The target is a bacterial ABC transporter related protein.

Target sequence: MLLEVSNLSKEYIRSNRPFFAVRDVHLKMKAGDFAIIIGRSGSGKTTLLNLIGGLISPTGGHVSIDGCDIMSLKDRELSSFRNSYIGYIPQGHSILSNLSVFDNVRLPHYLQKRQGDVNKRALSLLEQVGIAHLANAYPQHLSGGELRRVTIARALMNKPKLLLADEPTNDLDAQTTYEVMQLFSDIANEGTAVLLVTHDLSTIHYGKHVYQMDNGKLKSHNT

Starting minibinder sequence: MSEIQYAMQKAVEKFYFGQGDPEEIREAIKEFKRVVEENPEESDIYKKILKAFELDFEELISQ

Predicted structure:
Amino acid sequence: MLLEVSNLSKEYIRSNRPFFAVRDVHLKMKAGDFAIIIGRSGSGKTTLLNLIGGLISPTGGHVSIDGCDIMSLKDRELSSFRNSYIGYIPQGHSILSNLSVFDNVRLPHYLQKRQGDVNKRALSLLEQVGIAHLANAYPQHLSGGELRRVTIARALMNKPKLLLADEPTNDLDAQTTYEVMQLFSDIANEGTAVLLVTHDLSTIHYGKHVYQMDNGKLKSHNT
Amino acid sequence: MSEIQYAMQKAVEKFYFGQGDPEEIREAIKEFKRVVEENPEESDIYKKILKAFELDFEELISQ
């Protein structure tokens, strides 16, 4: 198992009462799996991704990635693990506007020095996502779909084993949505596990496994 | 992970994943700046990235 989530819970205090953003979630993924989680805004999808990515600490339960219990890692170790094993595409456009596309894609390399030709890899990723011609452009000159392709290339820079995508087709037209979802499918077919959360029901047929999240609980959508 | 890499990653995390709290972002950028200034022998790319964070943050708080 590449990803193993067991009894995962996250509670917050709201008006002096517990509110479970994530409640007793179980999820398993192999390398190359493409899993899609659907659900309404506020169902816990983003919180679940942030827990799996180690960006927030759970109230209970465990997350194991490539045999490592990430909850056992100290903050600096977890930061290093996250940079090496996890690609994360957050909701919206998480791009530094004052860096070129090429600089943005290379950012994960500078968070943890990796061996190899960083420039050659970044250009190869930009070609893979179909925007190599925009390498020297700045984000203000890119469409929403082109910006999304930059964030996908950036997330792949350190060759992660797990790719987490939060609403990656939000605000995109139908053709661009198709192209972005095909990129995720191709990434999964090459062996990266892809976990994608969305409220867009038109995209669920791309997923090998589809789940529904409601009130913090996760269940299989079509079993 | 080096001190400069760790400080940079915290700025990335607060800016793009940390719910947009301007004070948390300001403190993370301030720490990144301190570490960049204390390590002048590091690659100029960290100075370039720091400047980009500073400019993007100023745009954020001007809204």

All structures and effects on binding described here are computed predictions, not measurements.

The first design carries L55Y, in helix 3 of the binder, and is expected to leave affinity about the same. Leucine and tyrosine both rest against target N98, so the larger ring finds no new partner. The starting design remains the parent sequence.

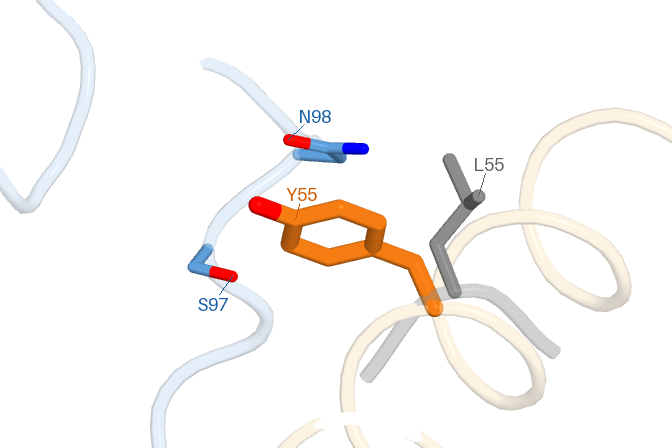
L55Y beside target S97 and N98, with the old side chain in gray, the new one in orange and target residues in blue. In every panel, a dashed line is a polar contact in that particular model; some don't hold up in repeat predictions, and the text doesn't count them.

Y6I, in helix 1, also makes little difference to predicted affinity. The tyrosine hydrogen-bonds to target D75 and lies against D75, R76 and S79, whereas isoleucine reaches only R76. Binder K10 also loses its salt bridge to target D75. These polar contacts appear dispensable when a hydrophobic side chain fills the position. The edit is not kept.

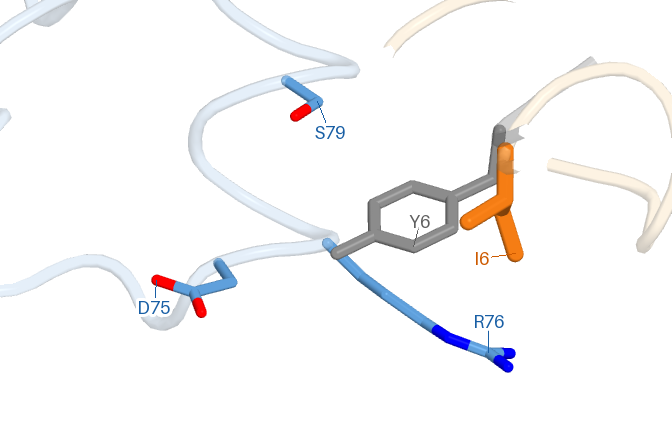
Y6I with target D75, R76 and S79.

With Y46Q, in helix 3, expected affinity is again essentially unchanged. The tyrosine sits against target Y110 and hydrogen-bonds to its backbone, while glutamine makes no lasting contact. New contacts elsewhere, including binder F15 against target L96, may offset the loss. The parent sequence stays as it is.

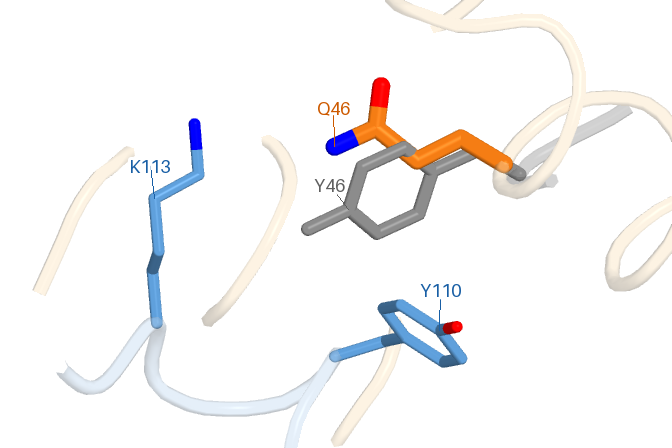
Y46Q with target Y110 and K113.

F53K, also in helix 3, is expected to reduce affinity. Phenylalanine covers target L96, but lysine only grazes it. The likely cost is the exchange of a hydrophobic contact for a charged group that prefers water, and F53 is retained.

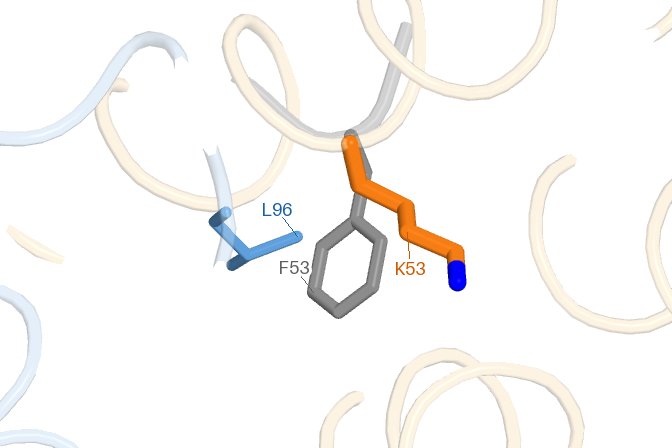
F53K with target L96.

The next design, Q9S in helix 1, is expected to enhance affinity. Glutamine touches target S79 and L111 and hydrogen-bonds to the S79 backbone; the shorter serine bonds to target N83 instead. Nearby, binder V12 now meets target L111, and binder E13 gains a hydrogen bond to target S79. A small polar residue may let the helix settle more comfortably on this surface. This design becomes the parent sequence.

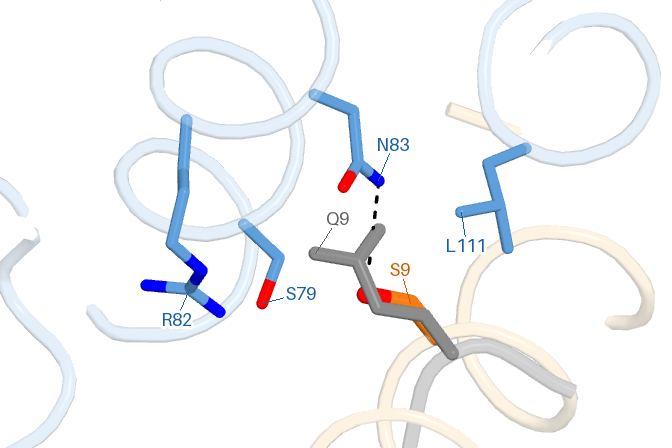
Q9S with target S79, R82, N83 and L111.

Predicted affinity falls when Y6D is made on this background. Aspartate forms a salt bridge with target R76 but gives up the tyrosine's contacts with target D75 and S79. The new ion pair probably cannot repay the loss of nonpolar surface, particularly with the acidic D75 in the same patch. The edit is dropped.

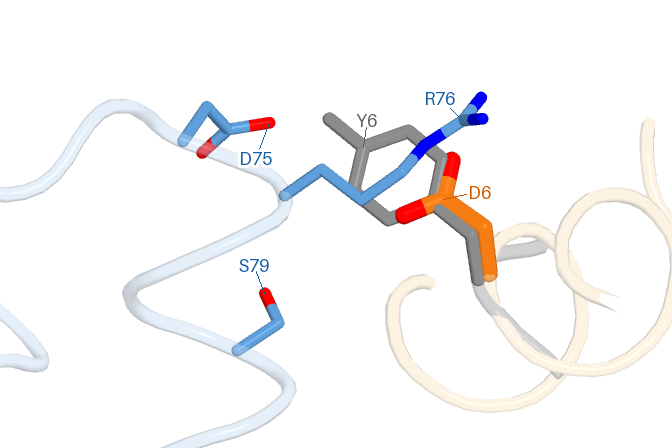
Y6D with target D75, R76 and S79.

E41G, in a binder loop, is expected to be neutral for affinity. Neither glutamate nor glycine holds a steady contact with the target, which is consistent with the side chain being expendable. The parent sequence keeps E41.

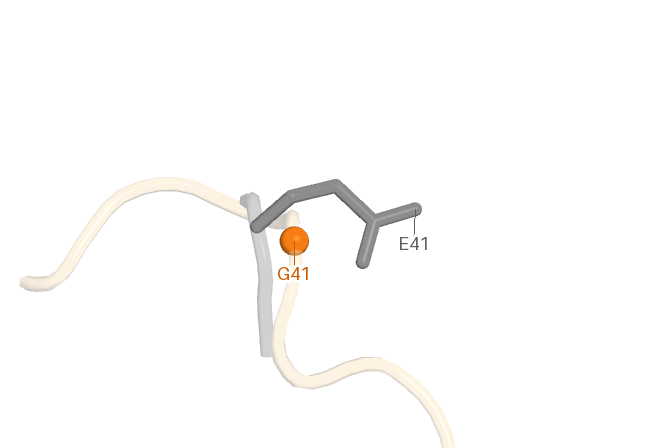
E41G, with no target residue near enough to be drawn.

Y6K is expected to reduce affinity sharply. Lysine loses the tyrosine's packing and hydrogen bond and brings a positive charge close to target R76. The hydrogen bond from binder S9 to target N83 also disappears, as does the salt bridge from binder K10 to target D75. Repulsion plausibly unsettles this whole stretch of helix 1, so Y6 stays.

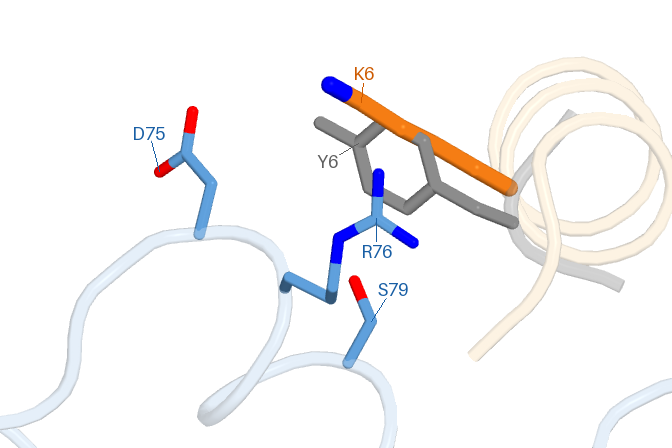
Y6K with target D75, R76 and S79.

Near the end of helix 3, I61V has no appreciable effect on predicted affinity. Neither residue engages the target, and removing a methyl group leaves the interface contacts as they were. The edit is not carried forward.

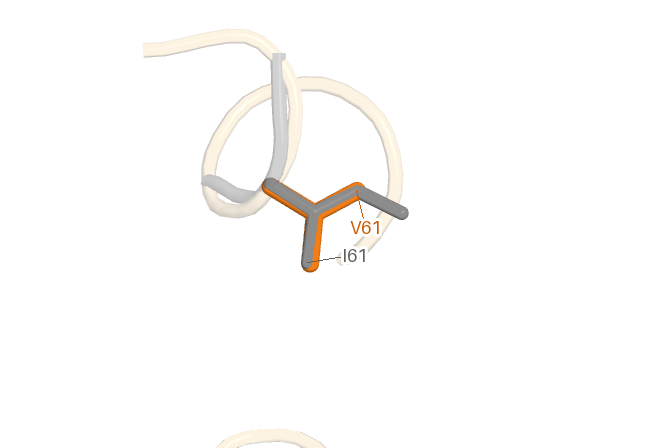
I61V, with no target residue close enough to show.

D56Q, in helix 3, gives about the same expected affinity as the parent sequence. Aspartate lies against target L96 and S97 and hydrogen-bonds to N98 and the S97 backbone. Glutamine preserves the L96 contact and the backbone bond, and trades N98 for the S97 side chain. Hydrogen bonding seems to matter more here than charge. D56 remains.

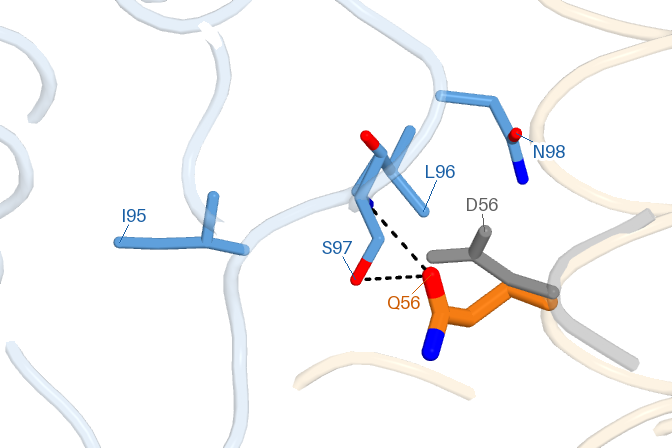
D56Q with target I95, L96, S97 and N98.

I49Y, in the same helix, is expected to enhance affinity. In the parent sequence, isoleucine touches only target Y110. Tyrosine keeps that contact, extends to target L99 and L107, and hydrogen-bonds to the target backbone at D103 and L107. The site appears to suit a long aromatic side chain, whose ring can cover nonpolar surface while its hydroxyl meets the main chain. The edit joins Q9S in the parent sequence.

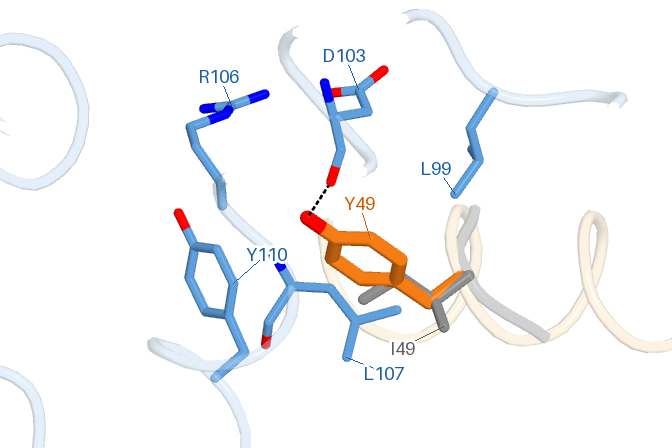
I49Y with target L99, D103, R106, L107 and Y110.

At the binder's N-terminus, S2D leaves predicted affinity much as it was. Serine only brushes target R76, and aspartate has similarly marginal contact with target R76 and K113. The charges are complementary, but no salt bridge forms, and the edit is set aside.

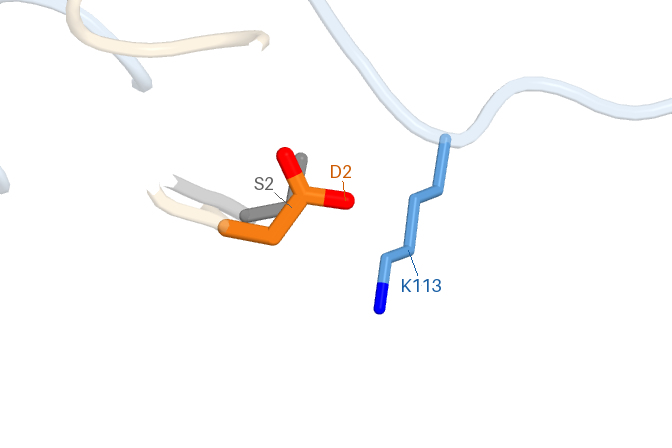
S2D with target K113.

Little change in affinity is expected from Y6W. Tryptophan lies against target D75, R76 and S79 just as tyrosine does, but lacks the hydrogen bond to D75. Taken with the isoleucine, aspartate and lysine designs, this suggests that position 6 needs uncharged, hydrophobic bulk more than a particular bond. The parent sequence retains tyrosine.

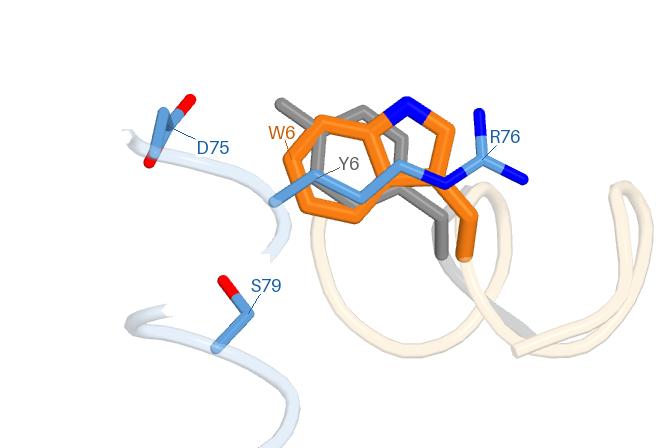
Y6W with target D75, R76 and S79.

Y16L, toward the end of helix 1, is expected to enhance affinity. Tyrosine contacts target S94, L96 and R154 and hydrogen-bonds to R154. Leucine gives up the arginine, nestles against target I95 and L96, and bonds to target S94 through its own backbone. Binder E13 and Q19 also come to rest on target L55. A compact aliphatic side chain may fit this target loop better and let its neighbors approach. The edit is adopted into the parent sequence.

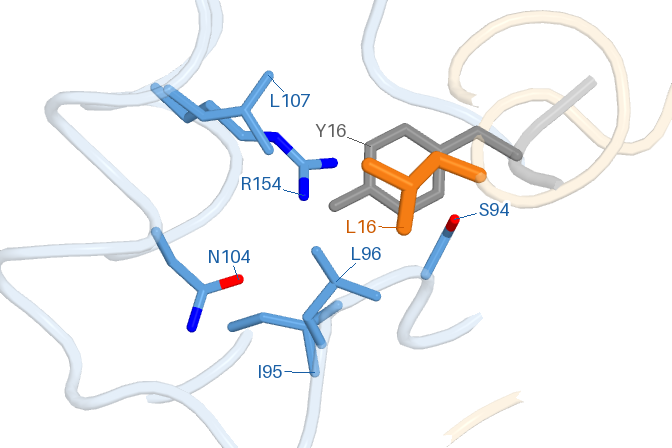
Y16L with target S94, I95, L96, N104, L107 and R154.

At the same position, L16K lowers predicted affinity. Lysine keeps none of the leucine's contacts, while binder F17 parts from target Y88 and binder Q19 from target L55. A charged side chain is probably unwelcome beside the nonpolar target residues I95 and L96, and leucine is kept.

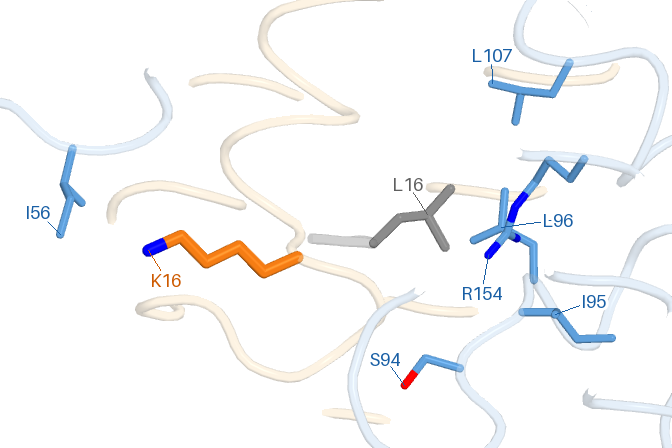
L16K with target I56, S94, I95, L96, L107 and R154.

The best design overall is Q9S/Y16L/I49Y, a combination expected to enhance affinity greatly over the starting design.

Final sequence: MSEIQYAMSKAVEKFLFGQGDPEEIREAIKEFKRVVEENPEESDIYKKYLKAFELDFEELISQ

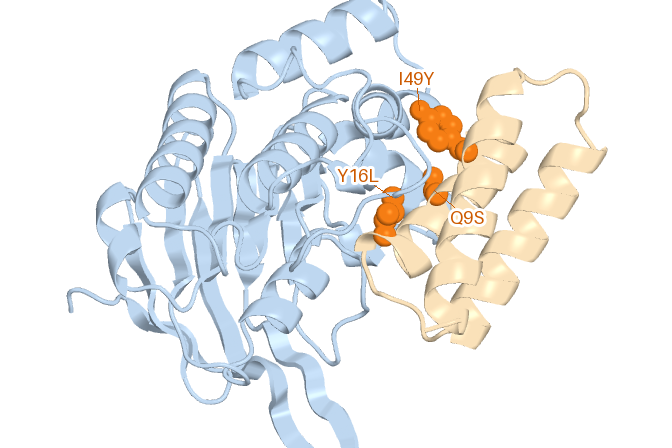
The final complex, with the target in pale blue, the binder in pale orange and the side chains changed by Q9S/Y16L/I49Y as orange spheres.

For this target, the predictions favor a binder that covers the nonpolar surface around target I95, L96, L99 and L107 with well-fitted side chains from helices 1 and 3. On the binder, that means leucine at 16, tyrosine at 49, where it can also bond to the target backbone, and phenylalanine at 53. They also favor a small polar serine at 9, facing target N83, and a hydrophobic or aromatic residue at 6, against target R76. Binder position 56 accepts either aspartate or glutamine as a hydrogen-bonding partner for target S97. In the final model, binder F17 adds hydrophobic packing, and binder K10, E13 and K48 pair with target D75, R82 and D103, respectively, although no edit tests these residues directly.

The predictions disfavor lysine at binder positions 16 and 53, and either charge at 6, above all a positive one beside target R76. The edits tried at binder positions 2, 41, 46, 55 and 61 offer no expected gain.